# Designing a minibinder against a Mor domain protein

The target was a Mor transcription activator domain-containing protein from Gallionellaceae.

Target sequence: MNLTDDDLHLLPTSMQWLAKTIGLPAVLAMVKTHGGLAPVYVPVKVTPDHYLNRLIGIQAFTDLVAEYGGDTIEIAKCERAVKDLLYRQIRKEILDTTQEVLASRYGYTVRHIRNIVGDVVDDRQAGLF

Starting minibinder sequence: SEFLRRLEEAEGDEERIEEINAEIMDHMIRGFLRQRAEAAAAGSGQDVVDAIKRGYNTIMKLFLSYLKEGDQEALEEALALHEASQ

Predicted complex (target, then binder):
């Protein structure tokens, strides 16, 4: 993951650390469900049936438990900021990969990726850069 | 409720208690997500959506008080409020 402090400074500090721990896609899912609401209890161990596995996927849930197990975490109301950062990251990565790879990597459709990056691809095809 | 009985049976077994607490959390969040989805599908107004969020925050604040401070009455109230909201 190629997040930098300059990219993340738009988020509250706690959300910056969360993004570094579980990745922006998982943070977006957490913010959509929990943003600005009561804190989230993180269980002490990973179980397949836990709603967090469904919400953020098994790798992110494992990382969350490793860092925050047994604690509560506050999820800020920052969905737009997180989405903006995720899209910025995708737009950076398209320079070195394909829309299909990004769709698989981020769990989006190829069409959704195209909507995010279409102007970047168009500029590259025009030969101006 | 069934959760309260299971917690009583698990007394002294911290690992089992933590498993049951995670199941309670999952149960409550599934109910909240269902209520939110139903309100959206019904085209409910903002006042309905806000009431659902306030109910969720009340329930979870009580549950967190139980998790952090051992407030058993808060747990019982959280479960009762959740059941009543379903």
């Amino acid at each position: 993951m190629n997040l930098t402090d300059d990219d993340l400074h738009l988020l509250p500090t706690s959300m910056q650390w969360l993004a570094k721990t579980i990745g922006l896609p998982a943070v977006l899912a957490m913010v959509k469900t929990h943003g600005g609401l009561a804190p989230v209890y993180v269980p002490v161990k990973v179980t397949p049936d836990h709603y967090l596995n469904r919400l953020i996927g098994i790798q992110a849930f494992t990382d969350l438990v490793a860092e925050y197990g047994g604690d509560t975490i506050e999820i800020a109301k920052c969905e737009r900021a997180v989405k903006d950062l995720l899209y910025r990251q995708i737009r950076k990565e398209i320079l070195d990969t394909t829309q299909e790879v990004l769709a698989s990597r981020y769990g989006y459709t190829v069409r959704h990726i195209r909507n995010i990056v279409g102007d970047v691809v168009d500029d590259r095809q025009a030969g101006l850069f | 409720s069934e959760f309260l009985r299971r917690l009583e049976e698990a007394e002294g077994d911290e690992e089992r208690i933590e498993e049951i607490n995670a199941e309670i959390m999952d149960h409550m969040i599934r109910g909240f997500l269902r209520q939110r989805a139903e309100a959206a599908a019904a085209g409910s107004g903002q006042d309905v959506v806000d009431a659902i969020k306030r109910g969720y925050n009340t329930i979870m604040k009580l549950f967190l008080s139980y998790l952090k401070e051992g407030d058993q009455e808060a747990l019982e109230e959280a479960l009762a409020l959740h059941e009543a909201s379903q």

All structures and changes in binding described here were computed, and none was checked by experiment.

## The binder surface facing target Leu37 and Tyr51

The first step, Lys53Glu in binder helix 3, was predicted to improve binding greatly, and the variant became the running best. Both lysine and glutamate lay against target Leu37, so the local contact did not explain the gain. Elsewhere, binder Met25, Asp26 and Ile29 gained packing against target Val40, His50 and His34, respectively, while links to target Arg54, Lys32 and Thr72 were lost. The charge reversal may have favored a slightly different seating of the binder.

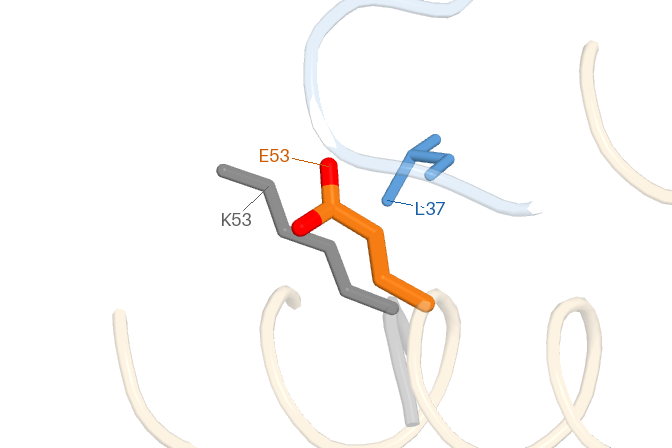
Lys53Glu beside target Leu37, with the old side chain in gray, the new one in orange and the target in blue. Dashes in these pictures mark polar contacts in a single prediction; the text follows the consensus of the predictions, so the two can differ.

With Ile29Gln, in helix 2, computed binding went down sharply, and isoleucine was kept. It had rested against target His34 and Tyr51. Glutamine still touched Tyr51 and added a hydrogen bond to it, but left His34, and binder Met25 parted from target Val40. The site probably preferred a nonpolar side chain: an amide must shed water to enter an interface, and a new hydrogen bond does not always repay that cost.

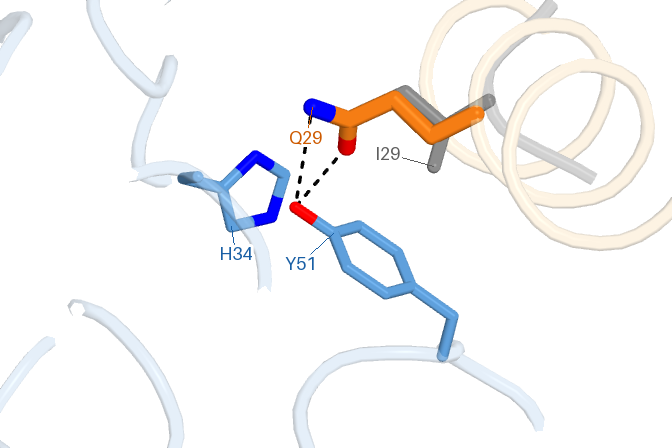
Ile29Gln with target His34 and Tyr51.

Asp26Gln, a turn earlier in the same helix, was expected to hurt binding and was set aside. Aspartate had packed against target His50 and Tyr51 and hydrogen-bonded to the Tyr51 backbone. Glutamine kept all but the Tyr51 packing. Contacts from binder Glu18, Glu19 and Met25 to target Val44, Lys45 and Val40 also disappeared, suggesting that the longer, neutral side chain disturbed the fit along the helix.

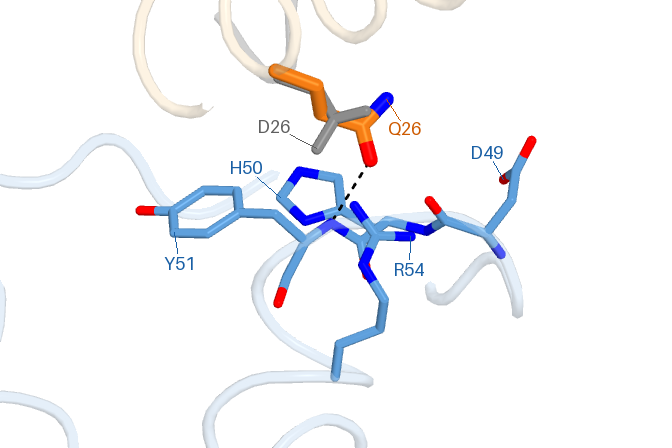
Asp26Gln among target Asp49, His50, Tyr51 and Arg54.

Back in helix 3, Glu53Gln was predicted to be severely damaging, so glutamate stayed. Whereas glutamate had lain against target Leu37, the variant could not be placed reliably on the target, leaving its contacts unknown. Because the two side chains are nearly the same shape, the comparison pointed to negative charge as the useful property.

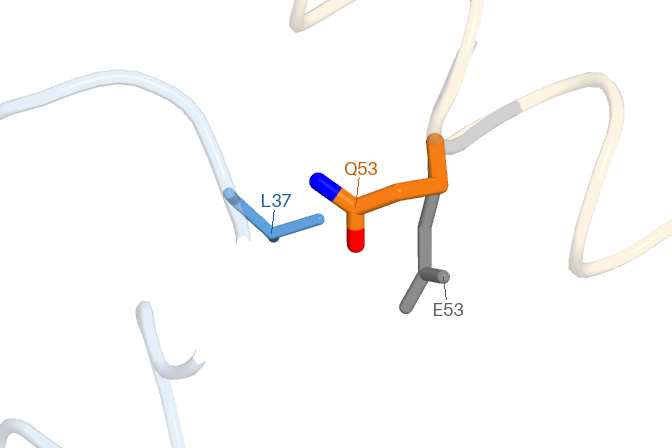
Glu53Gln near target Leu37, with the variant superimposed on the earlier design's pose.

The next substitution, Phe32Ser in helix 2, was predicted to impair binding strongly and was not retained. The phenylalanine ring had covered target Leu37, whereas serine made no lasting contact with the target. Packing of binder Met25 on target Val40 and of binder Asp26 on target His50 was lost as well. A small polar side chain presumably could not replace the ring's hydrophobic surface.

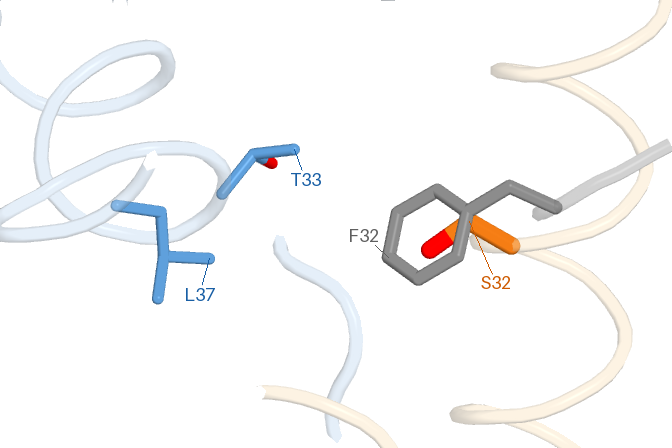
Phe32Ser with target Thr33 and Leu37.

## Along the target from Pro39 to Tyr51

Computed binding fell steeply with Leu64Phe in helix 3, leaving the running best unchanged. Leucine had sat against target Pro39, and phenylalanine reached both Pro39 and Thr72, but binder Met25 lost touch with target Val40. The rigid ring may have been too bulky here, making its extra contact at the expense of the overall fit.

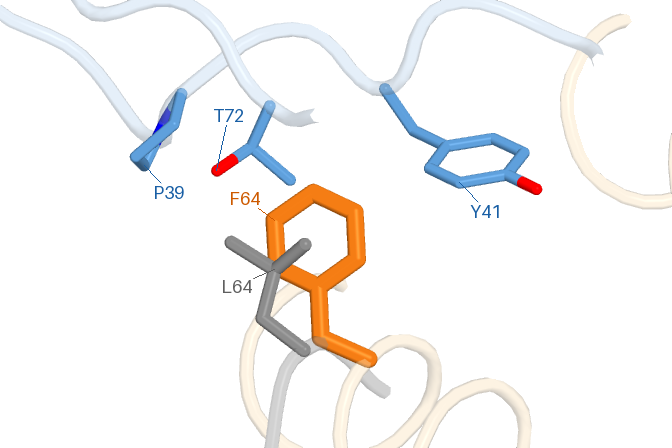
Leu64Phe with target Pro39, Tyr41 and Thr72.

Ile29Val in helix 2 was predicted to be advantageous, and it joined Glu53 in the running best. Valine, one carbon smaller, kept the packing against target Tyr51 and gave up that against His34. The contacts alone did not account for the gain, although a compact hydrophobic group may have fitted more easily. Since glutamine had also lost His34, polarity was the likelier cause of its poor result.

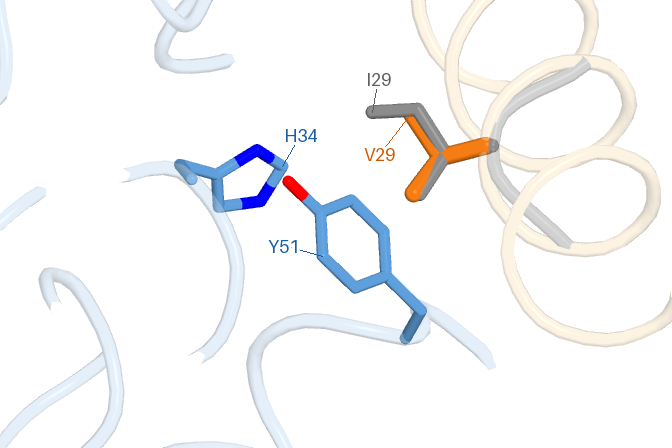
Ile29Val with target His34 and Tyr51.

Near the start of helix 2, Glu18Phe was expected to hurt binding badly and was discarded. Glutamate had packed against target Tyr41 and Val44, with hydrogen bonds to Tyr41 and the Val44 backbone. No dependable bound arrangement emerged for the variant. A phenyl ring cannot supply those hydrogen bonds, which offered a plausible explanation, though its bulk or the loss of charge could also have contributed.

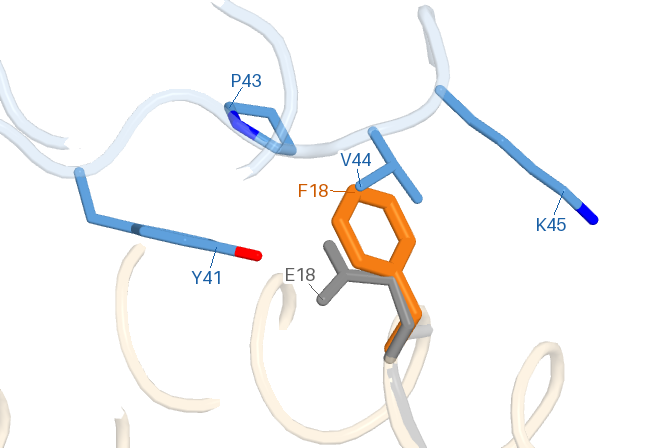
Glu18Phe superimposed on the earlier design's pose, with target Tyr41, Pro43, Val44 and Lys45.

## Binder helix 3 and the far end of helix 2

Lys68Gln, late in helix 3, was predicted to be tolerated, with no gain to displace the running best. Lysine had only grazed target Thr72, and glutamine did the same. So marginal a contact apparently had little need of a positive charge.

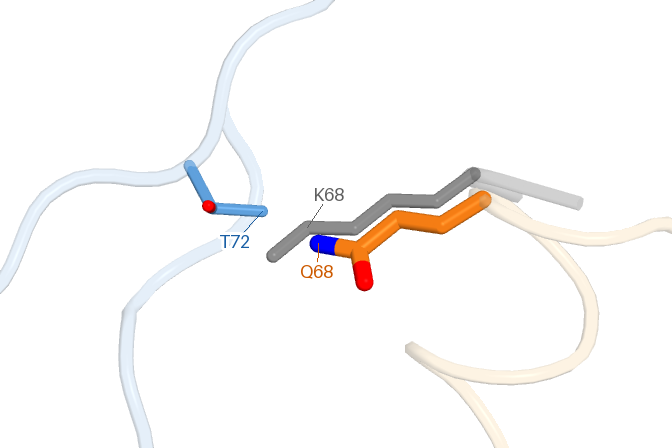
Lys68Gln beside target Thr72.

At the same position, Lys68Arg left computed binding about level, and lysine again stayed. Arginine preserved the charge but made no persistent target contact. Together, these steps suggested that the light touch on target Thr72 contributed little.

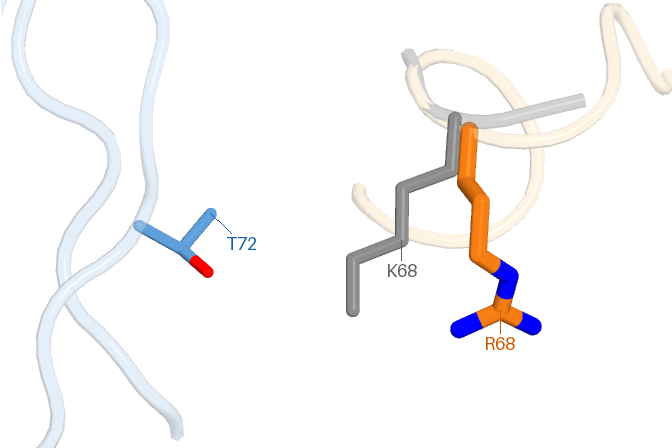
Lys68Arg beside target Thr72.

Glu53Asp was expected neither to help nor to hurt, so the running best kept glutamate. The shorter aspartate still met target Leu37, although binder Arg36 lost its hydrogen bond to the backbone of target Thr33. Both acids thus suited a position where lysine and glutamine had fared much worse. Charge seemed to matter more than length, even though no salt bridge from this residue appeared to explain the preference.

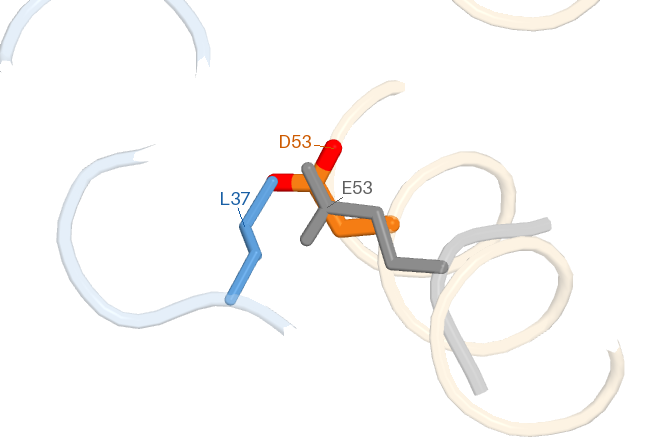
Glu53Asp beside target Leu37.

In helix 2, Leu33Arg was predicted to be highly damaging and was dropped. Leucine had merely brushed target Thr33. Arginine packed against it and hydrogen-bonded to the backbone of target Ser104 and Arg105, while binder Arg36 gained a bond to the backbone of target Lys32. However, binder Glu18 lost its hydrogen bonds to target Tyr41 and Val44, and binder Asp26 came away from target His50. The new interactions may have drawn the helix away from more valuable ones.

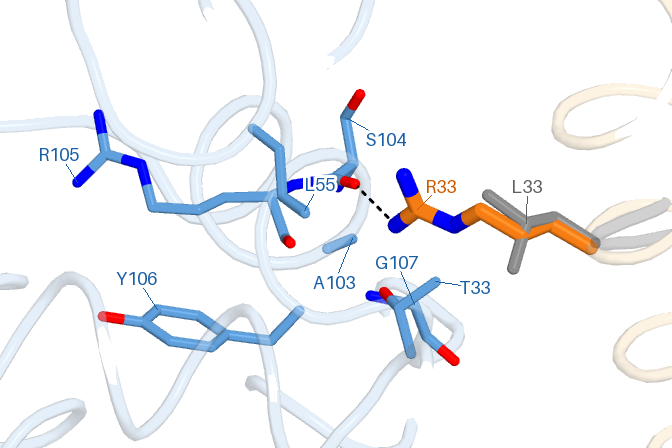
Leu33Arg, with the old binder superimposed on the new pose, near target Thr33, Leu55 and Ala103 through Gly107.

Computed binding was essentially unchanged by Thr58Arg in helix 3, which was not carried forward. Neither threonine nor arginine engaged the target consistently, which probably explained why a large change in size and charge mattered so little.

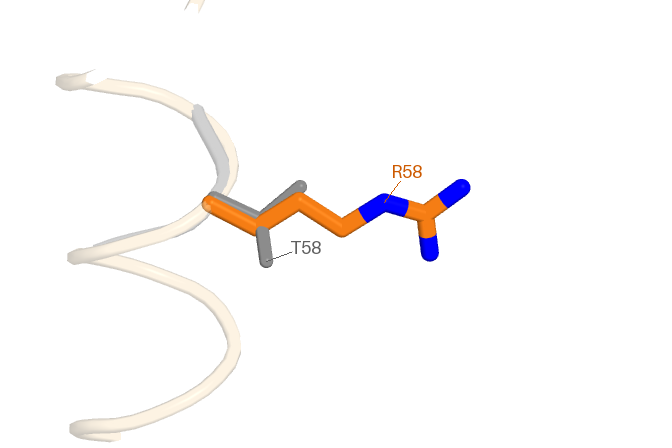
Thr58Arg, with no target residue near enough to be drawn.

## Binder helix 2 opposite target His50 and Thr33

Asp26Glu was predicted to impair binding severely, and aspartate remained. Glutamate preserved the packing against target His50 and Tyr51 and the bond to the Tyr51 backbone, and it added a salt bridge to target Arg54. Binder Glu18 lost its bond to the backbone of target Val44, but the contacts hardly explained so large a penalty. Glutamate and glutamine are both a methylene longer than aspartate, so their shared decline suggested a need for a short side chain.

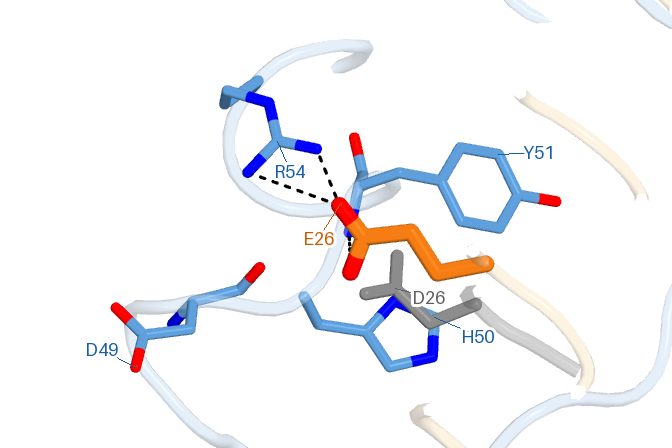
Asp26Glu among target Asp49, His50, Tyr51 and Arg54.

At the neighboring position, Met25Gln was expected to help binding, and it entered the running best. Methionine had packed against target Tyr41 and Tyr51. Glutamine left Tyr51, stayed against Tyr41 and formed hydrogen bonds to the Tyr41 backbone and to target His50. Binder Ala22 also settled onto target Pro43, while binder Glu18 lost its backbone bond to target Val44 and binder Asp26 its packing on target Tyr51. An amide can both donate and accept hydrogen bonds, and here, unlike at position 29, it seemed to find partners that repaid the cost of shedding water.

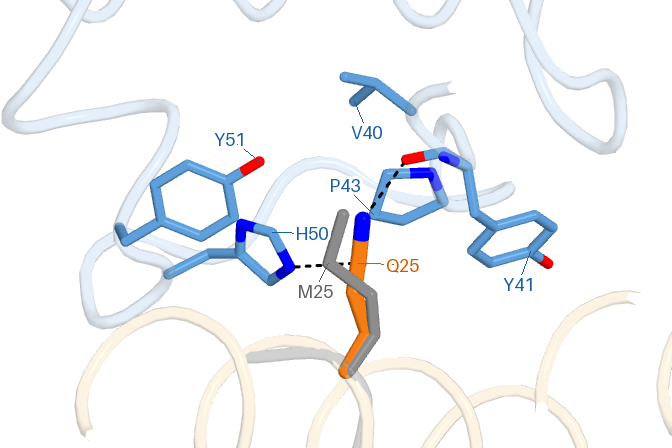
Met25Gln among target Val40, Tyr41, Pro43, His50 and Tyr51.

Arg36Asn was predicted to be tolerated without benefit, so arginine was kept. Its hydrogen bond to the backbone of target Thr33 disappeared, and asparagine found no stable partner. Meanwhile, binder Glu18 regained its bond to the backbone of target Val44, and binder Val29 met target His34. Either these gains offset the loss, or the original bond had been worth little.

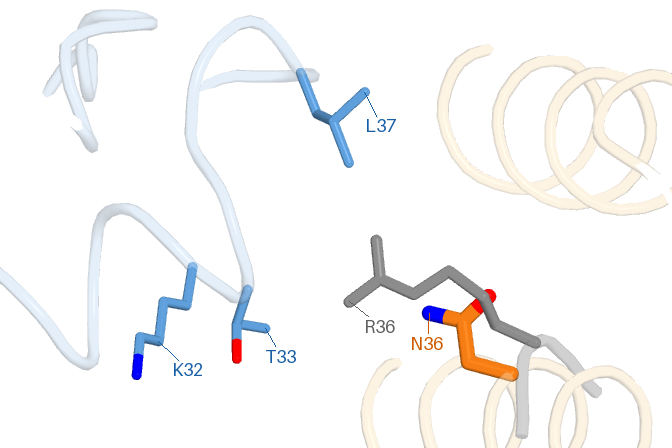
Arg36Asn with target Lys32, Thr33 and Leu37.

## The interface as a whole

The best design carried Met25Gln/Ile29Val/Lys53Glu. Its predicted binding was far better than that of the starting design, and its interface was modelled with confidence.

Final sequence: SEFLRRLEEAEGDEERIEEINAEIQDHMVRGFLRQRAEAAAAGSGQDVVDAIERGYNTIMKLFLSYLKEGDQEALEEALALHEASQ

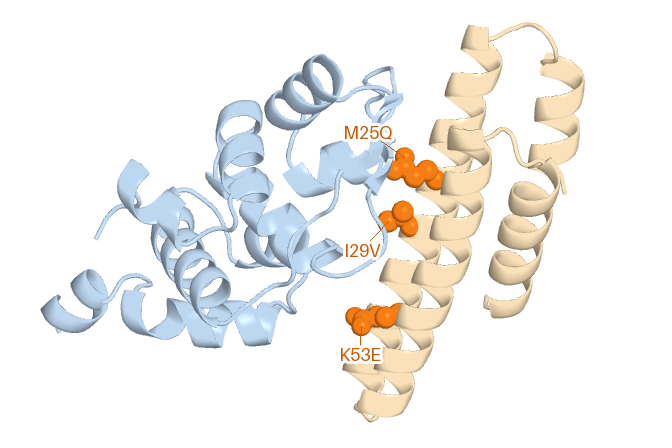
The final complex, with the target in pale blue, the binder in pale orange and the side chains of Met25Gln/Ile29Val/Lys53Glu as orange spheres.

Around target Leu37, the predictions favored a large hydrophobic residue, phenylalanine, at binder position 32 and either acid at position 53. Along the target's Tyr41 to Tyr51 stretch, they favored a hydrogen-bonding glutamate at binder position 18, glutamine at 25, the short aspartate at 26 and a small nonpolar valine at 29. Against target Pro39, leucine was preferred to phenylalanine at binder position 64. Binder Tyr56 and Asn57 also contacted target Leu37, binder Leu67 met target Tyr41, and binder Glu15 and Glu19 paired with target Lys45, but none of these was varied. Binder positions 36, 58 and 68 tolerated the substitutions tried.

The predictions argued against lysine or glutamine at binder position 53, longer side chains at 26, polar replacements at 29 and 32, phenylalanine at 18 or 64, and arginine at 33. Several of these substitutions added a hydrogen bond, salt bridge or packing contact and still lowered computed binding, so the predictions appeared to favor side chains whose size and polarity suited the site over those that simply touched more of the target.